# Editing a nanobody against a bacterial DNA repair methyltransferase

A tryptophan on a loop is the landmark of this site on bacterial methylated-DNA--[protein]-cysteine S-methyltransferase. Just beyond it, the chain passes through a histidine and two prolines, then turns into a helix.

Target sequence: MASPFYAQVYALVRQIPPGKVMTYGQIAWLLDKPQGARAVGWALHQLTPEMDVPWQRVINAQGKCSTFLQLSSDYTQQERLEREGVLFDEKGVTDLQQYQWHPPNALIDAILNNV

Starting nanobody: EVQLVESGGGLVQPGGSLTLSCAASGFSIRGYAMAWYRQAPGKKRELVAYISDTSITIYMKSVKGRFTISRDNAKNSVYLQMNSLRAEDTAVYYCAANEADDPTTYWGQGTLVTVSS

The predicted pose of the binder on its target:
């Protein structure tokens, strides 16, 4: 059974549109755990394929994917994001100004009060 | 000019029903998350129901199963069907619109719902 925080992480990540990303720290901060980026990472690591959470859309603050979240052997996290239209440079870095999603405030309110 | 105008509030007995409407003008709701908030006297404003631009919904625990949020993008409107009303549901209800990547929240002026015998 997922903790309330883990359930909130999953609810938020499910809302990230294809072709957009969020960062671990951003998610943690929005969910009232401003130093909880590692806890976000651990929540995503607990995912199974059956939960159908788009974990690939969560990357680090440097705009890079993490091997920590490789939950599928078919494609890397970066390859999955590239299929969604997210561009990475030769160092595996994406432009967060272009691809970082900032959710509607009402969504965060809904999650914090009801998930 | 962006406006959200709520209607449908009124006095109702416990166990009764009301439908709130929110008509938007000056913008299309198609790209917006929409929500109903409420505020009782002396209390903080609280989210009651949320609906994403793709119609995914989230409800406040105490209203889940009794209230239904919906949107009609063609009519540029959002609704809150309130059933099995209780005295605790008495509040001013506000419609809100929010877009991703924009910190601005548009608010209506509110409609009063009073649940009293």
């Amino acid at each position: 059974m997922a903790s309330p925080f883990y359930a909130q992480v999953y609810a938020l990540v499910r809302q990230i549109p294809p072709g957009k990303v969020m960062t671990y720290g951003q998610i943690a901060w929005l969910l009232d755990k401003p130093q909880g980026a590692r806890a976000v990472g651990w929540a995503l690591h607990q995912l199974t394929p059956e939960m159908d959470v788009p974990w690939q859309r969560v990357i680090n603050a440097q705009g890079k994917c993490s091997t920590f979240l490789q939950l599928s052997s078919d494609y890397t996290q970066q390859e999955r994001l590239e299929r969604e239209g997210v561009l990475f440079d030769e160092k595996g870095v994406t432009d967060l100004q272009q691809y970082q999603w900032h959710p509607p405030n009402a969504l965060i309110d809904a999650i914090l009060n009801n998930v | 000019e962006v406006q959200l105008v709520e209607s449908g509030g009124g006095l109702v007995q416990p166990g009764g029903s009301l439908t709130l409407s929110c008509a938007a003008s000056g913008f299309s709701i198609r790209g917006y998350a929409m929500a109903w908030y409420r505020q009782a006297p002396g209390k903080k404003r609280e989210l009651v129901a949320y609906i994403s631009d793709t119609s995914i919904t989230i409800y406040m625990k105490s209203v889940k199963g009794r209230f239904t949020i919906s949107r009609d993008n063609a009519k540029n409107s959002v609704y809150l069907q309130m059933n099995s009303l209780r005295a605790e549901d008495t509040a001013v209800y506000y419609c809100a619109a929010n877009e991703a990547d924009d910190p601005t929240t548009y608010w209506g002026q509110g409609t009063l719902v009073t649940v009293s015998s």

All structures and binding effects here are computed by a model, not measured in a laboratory. Numbering runs sequentially along each chain and follows no antibody scheme.

At the start, the binder's CDR3 loop meets target W101, H102 and P104, along with N105 and A106 at the beginning of the helix. Binder A33 in CDR1 also rests on target P104. Framework residues Y37 and L47 join Y50 and I58 of CDR2 in covering the target helix from A106 to A110.

Each variant is made from, and compared with, the best design so far, called the reference.

## D101Y

What happens when aspartate 101 in the binder's CDR3 becomes tyrosine?

Prediction: computed binding goes down. The aspartate hydrogen-bonds to the backbone of target H102 through both its side chain and its own backbone. With tyrosine, the model finds no reliable placement, perhaps because the ring is too large for such a close polar fit. The reference stands.

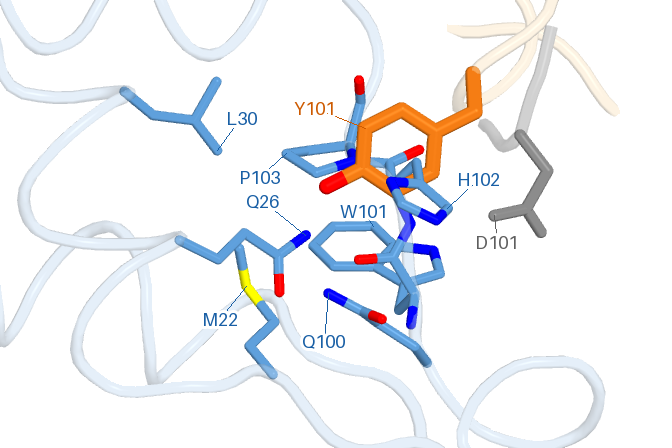
D101Y laid onto the earlier design's pose, with the old side chain in gray, the new one in orange and target residues, including Q100, W101 and H102, in blue. Throughout, dashed lines are the polar contacts of just the one model drawn; only those that persist from model to model count as bonds in the text.

## E99K

How does a charge reversal in CDR3, glutamate to lysine, fare?

Prediction: computed binding goes up sharply, and this variant becomes the reference. Both side chains only graze target P104, so direct contacts do not explain the gain. The new charge may influence the shape or electrostatics of this acidic binder loop.

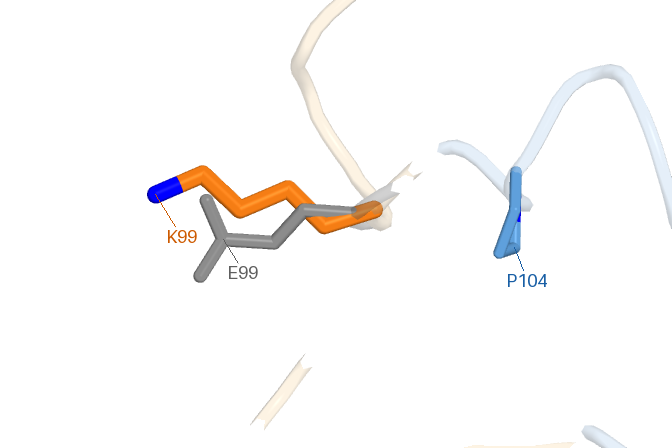
E99K beside target P104.

## A100F

What does phenylalanine do in place of the alanine at CDR3 position 100?

Prediction: it makes a much poorer predicted binder. The alanine nestles against target W101 and P104, whereas the variant has no dependable pose. An aromatic ring can pair well with tryptophan or proline, but there may be room here for little more than a methyl group.

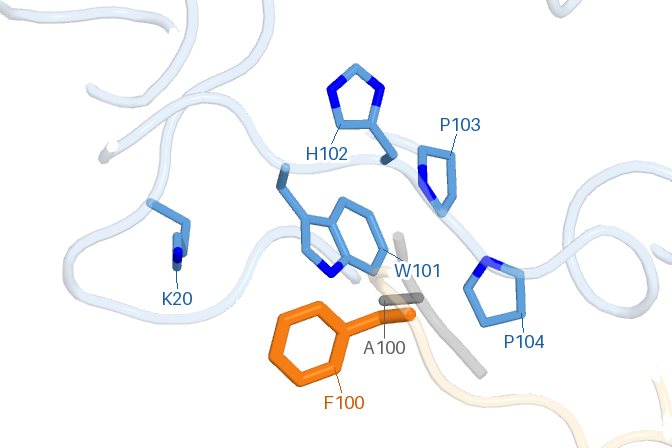
A100F with target K20, W101, H102 and P104.

## K99N + D101W

What if CDR3 takes asparagine at 99 and tryptophan at 101?

Prediction: the pair is predicted to diminish binding greatly. In the reference, binder K99 brushes target P104, while binder D101 hydrogen-bonds to the backbone and side chain of target H102. The variant cannot be placed with confidence. Losing the lysine, crowding the histidine or both could be responsible.

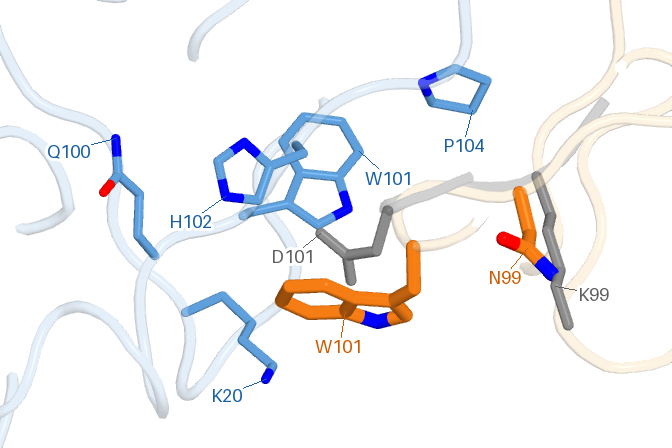
K99N + D101W near target K20, W101, H102 and P104.

## N98V

How does valine compare with asparagine at CDR3 position 98?

Prediction: computed binding drops steeply. The asparagine lies against target P104 and N105 and hydrogen-bonds to the backbone of N105 and A106. Valine's branched hydrocarbon side chain cannot form those bonds, a plausible reason why no convincing pose emerges.

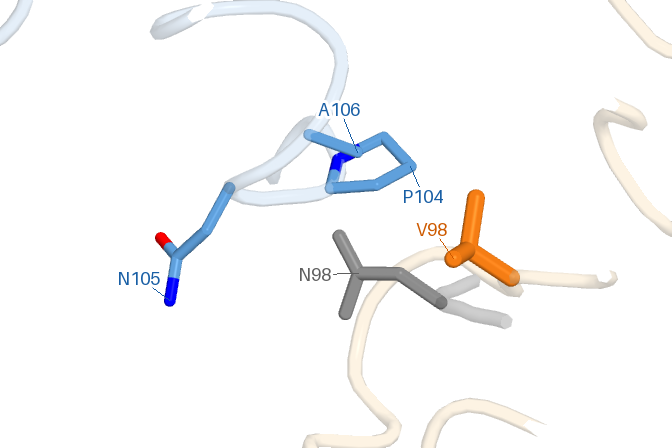
N98V facing target P104, N105 and A106.

## N98Q + P103F

What follows from glutamine at 98 and phenylalanine at 103, both in CDR3?

Prediction: this is a far poorer predicted binder, with an uncertain pose. Glutamine keeps the amide that binder N98 offers the target backbone but holds it farther out. Binder P103 only skims target N105, though its rigid ring may shape CDR3. The effects of these edits cannot be separated.

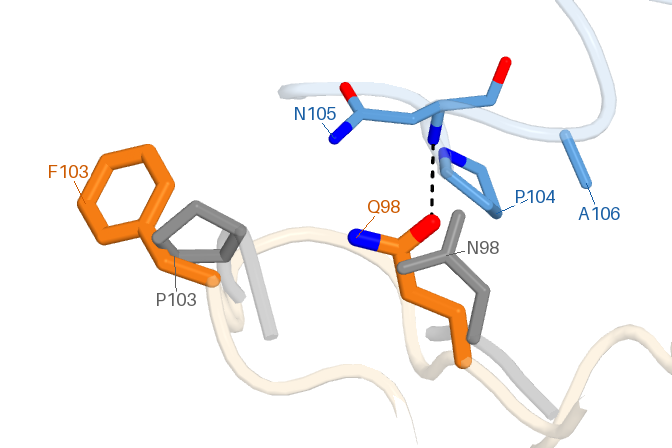
N98Q + P103F with target P104, N105 and A106.

## K99W

What is the effect of trading the CDR3 lysine for tryptophan?

Prediction: computed binding goes down a long way. The lysine has only marginal contact with target P104, yet the model cannot settle the tryptophan variant on the target. Position 99 seems to matter through charge or loop shape more than through direct packing.

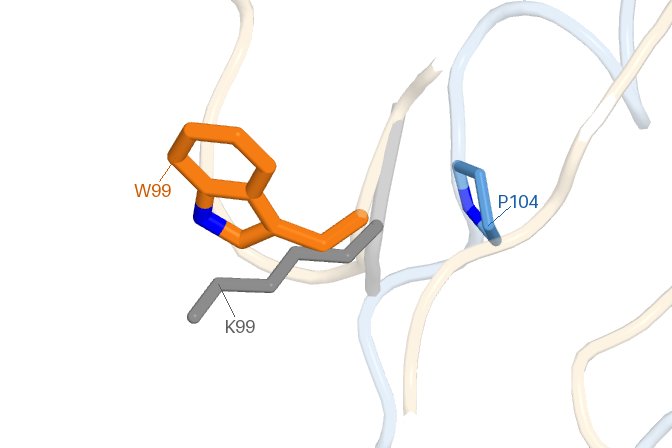
K99W next to target P104.

## N98E

How does the design respond to glutamate at CDR3 position 98?

Prediction: the edit is predicted to boost binding, and it joins E99K in the reference. Like asparagine, glutamate sits against target P104 and N105 and hydrogen-bonds to the backbone of N105 and A106. Binder Y37 also gains contact with target A106. The first turn of a helix exposes backbone NH groups and carries a partial positive charge, which probably suits a carboxylate.

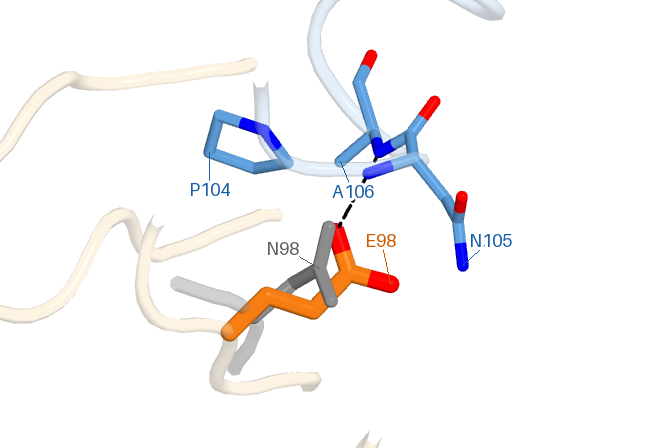
N98E alongside target P104, N105 and A106.

## S52Y + T105D

What comes of tyrosine at 52 in CDR2 together with aspartate at 105 in CDR3?

Prediction: computed binding falls heavily. Both original residues are peripheral, with binder S52 just reaching target Q15 and binder T105 just reaching target N105. The variant has no trustworthy pose. Such faint contacts do not explain the loss or show which edit causes it.

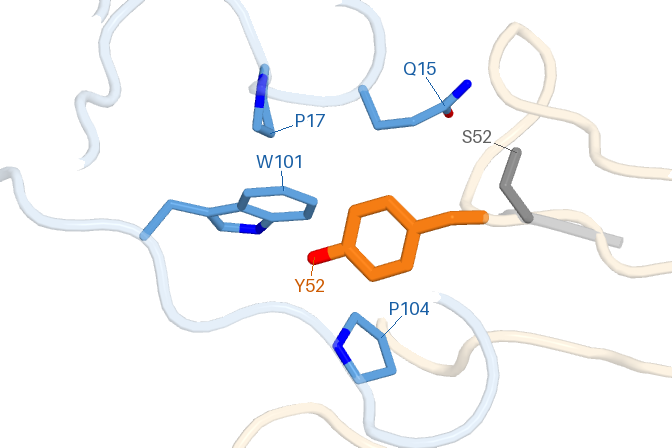
S52Y with target Q15, P17, W101 and P104.

## E98D

Does shortening the acid at CDR3 position 98 change anything?

Prediction: computed binding holds about level, and the reference keeps glutamate. Aspartate preserves the contacts with target P104 and N105 and the bonds to the helix backbone. Binder T105 gains a hydrogen bond to target N105, while binder Y37 loses contact with target A106. The carboxylate appears to matter more than its exact reach.

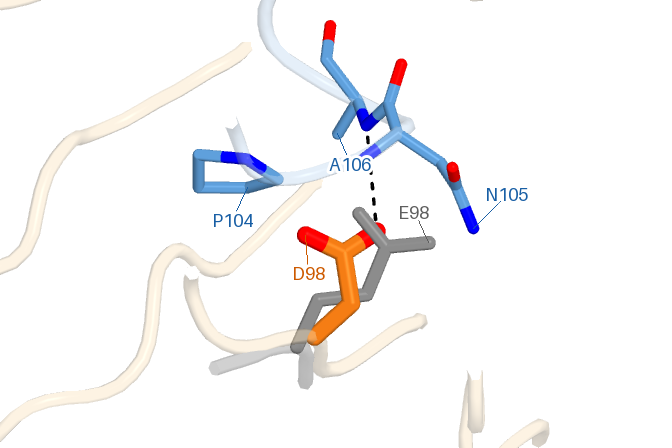
E98D beside target P104, N105 and A106.

## S28T + I56V

What do threonine at 28 in CDR1 and valine at 56 in CDR2 do together?

Prediction: they give a better predicted binder, and both enter the reference. Position 28 has no lasting target contact before or after, and position 56 still only brushes target Q15. Elsewhere, binder I58 gains contact with target N114. A subtle shift in seating may be at work, but neither edit can be credited alone.

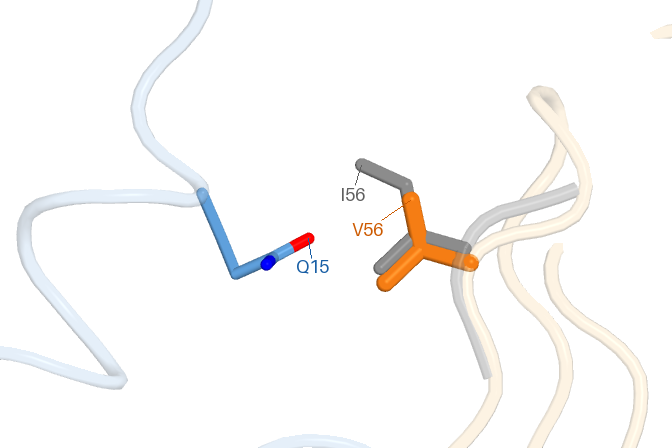
I56V near target Q15.

## D101Y on the updated reference

How does tyrosine at CDR3 position 101 fare in this background?

Prediction: computed binding goes down sharply. By now, binder D101 has a salt bridge to target K20 as well as its hydrogen bonds to target H102. Tyrosine leaves the pose unresolved, plausibly because its bulk disrupts this polar network.

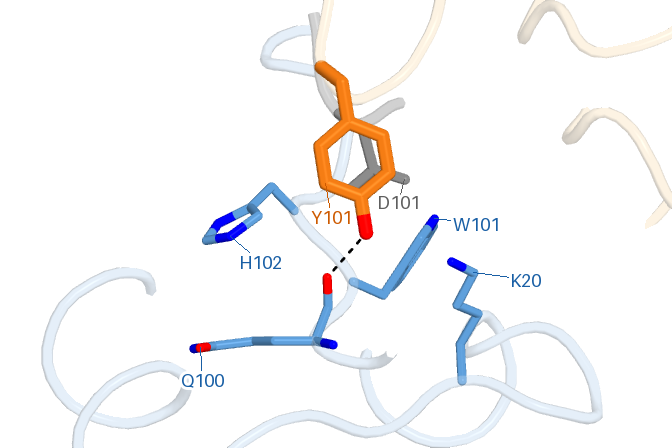
D101Y among target K20, Q100, W101 and H102.

## Y59N + A100L

What happens with asparagine at 59 in CDR2 and leucine at 100 in CDR3?

Prediction: the combination is expected to diminish binding severely. Binder Y59 lightly touches target N114, and binder A100 rests on target W101. The variant finds no clear seat. Crowding by leucine would fit the A100F result, although removing the tyrosine may also contribute.

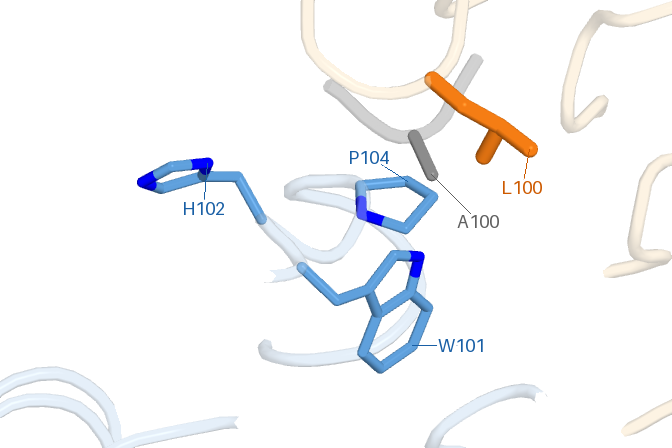
A100L with target W101, H102 and P104.

## D101N

What if the aspartate at CDR3 position 101 becomes its neutral counterpart, asparagine?

Prediction: computed binding is essentially unchanged, so aspartate stays. The salt bridge to target K20 disappears, but asparagine keeps the hydrogen bonds to the H102 backbone, adds bonding to the backbone of target Q100, and lies against target W101 and H102. Compact size and hydrogen bonding seem more important here than charge.

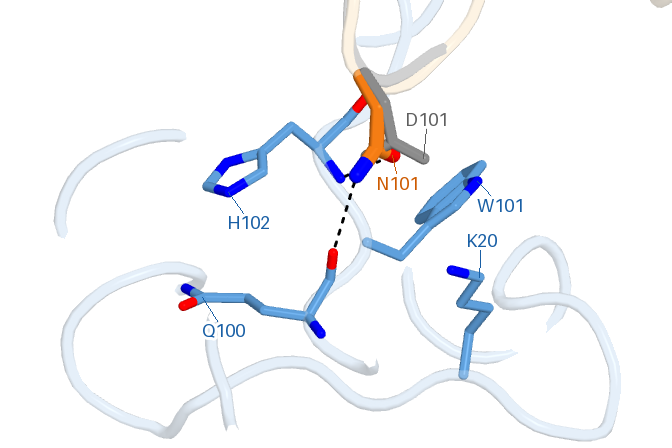
D101N beside target K20, Q100, W101 and H102.

## T105L

How does leucine do in place of threonine at CDR3 position 105?

Prediction: the result is a much poorer predicted binder. Threonine's faint contact with target N105 goes, leucine finds no stable partner, and binder Y37 loses contact with target A106. These small changes hardly account for so large a drop. The threonine may help hold CDR3 in shape.

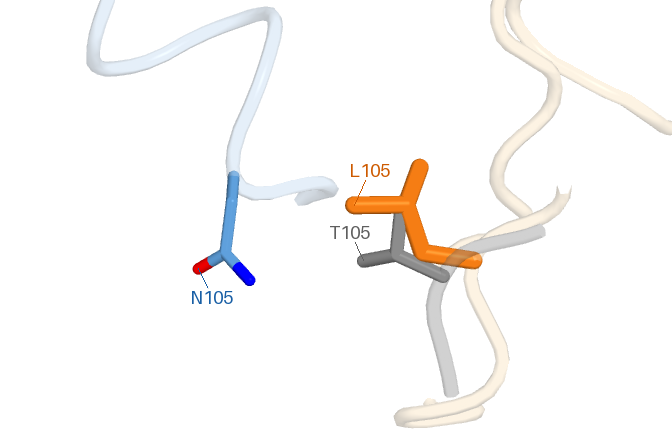
Binder edit T105L near target N105.

## E98R

What does swapping glutamate for arginine do at CDR3 position 98?

Prediction: computed binding plunges. The reference glutamate hydrogen-bonds to the backbone of target N105 and A106, and to the N105 side chain too. Arginine yields no credible pose. As a long, positive hydrogen-bond donor, it is probably ill matched to the NH groups at the start of a helix.

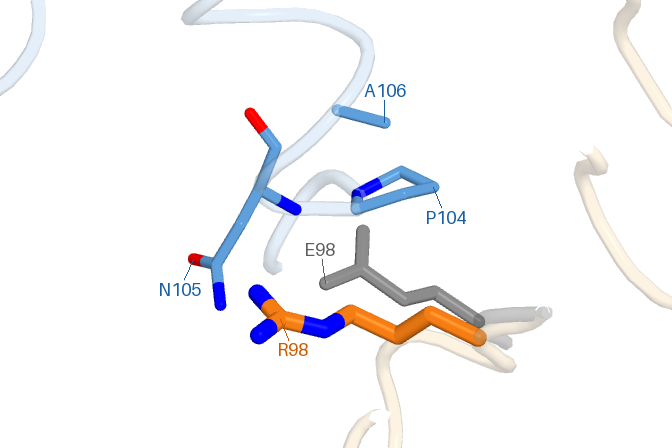
E98R laid onto the earlier design's pose, with target P104, N105 and A106.

## A33F + I58F

What is the effect of phenylalanines at 33 in CDR1 and 58 in CDR2?

Prediction: together they are predicted to diminish binding substantially. Binder F33 still meets target P104, and binder F58 still meets target A110. However, position 58 loses target N114, and binder Y37 loses target A106. Either ring, or both, may nudge the binder away from a snug fit along the helix.

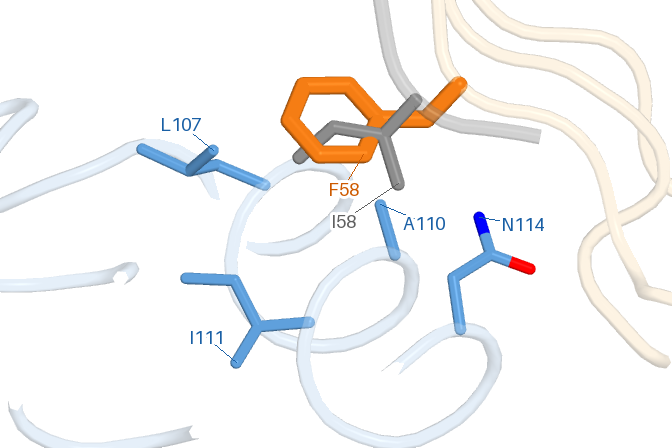
I58F with target L107, A110, I111 and N114.

## A100M

How does flexible methionine compare with alanine at CDR3 position 100?

Prediction: computed binding goes down by a wide margin. Alanine's close contact with target W101 gives way to a complex the model cannot define. As with phenylalanine and the leucine-containing pair, lack of space is the likely cause, even for an unbranched chain.

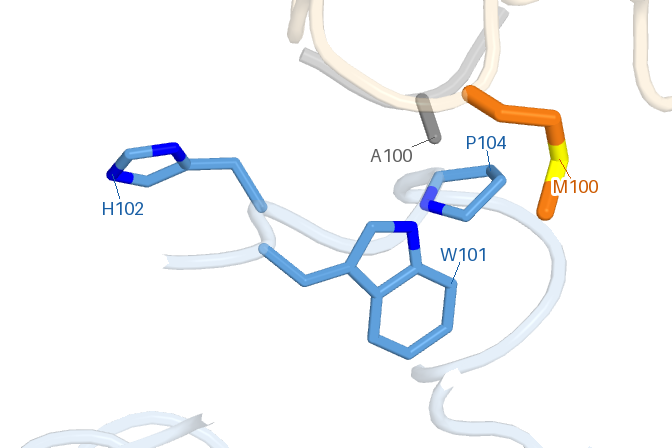
A100M next to target W101, H102 and P104.

## The final design: S28T + I56V + N98E + E99K

The best design overall is a far better predicted binder than the starting nanobody, though the model is only moderately confident of its interface.

Final sequence: EVQLVESGGGLVQPGGSLTLSCAASGFTIRGYAMAWYRQAPGKKRELVAYISDTSVTIYMKSVKGRFTISRDNAKNSVYLQMNSLRAEDTAVYYCAAEKADDPTTYWGQGTLVTVSS

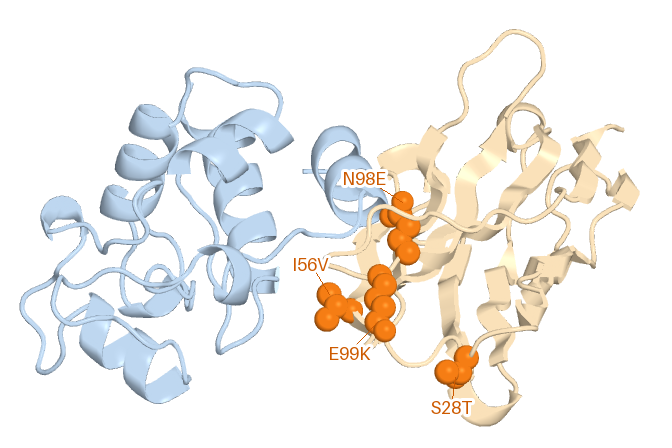
The whole final complex, with the target in pale blue, the binder in pale orange and the side chains that differ from the start as orange spheres.

## What this target wants from a binder

The predictions favor a CDR3 that hydrogen-bonds to exposed target backbone. At binder position 98, glutamate or aspartate suits the start of the helix at target N105 and A106. At binder position 101, a compact aspartate or asparagine engages target H102, and the salt bridge to target K20 appears optional. Between them, the model prefers a small alanine at 100 against target W101, and lysine at 99 for reasons the contacts do not reveal.

Along the target helix, the modelled interface is largely hydrophobic. Binder Y37, L47, Y50 and I58 cover target A106, L107, D109 and A110, with Y37 also hydrogen-bonding to D109. Binder I58 and K61 reach target N114, while binder A33 sits on target P104 at the other end.

The predictions argue against bulk at binder positions 100 and 101, valine or arginine at 98, tryptophan at 99 and paired phenylalanines at 33 and 58. Every variant that introduces an aromatic side chain is a poorer predicted binder. Lightly engaged positions deserve care too, since replacing binder K99 or T105 can cost a great deal of computed binding.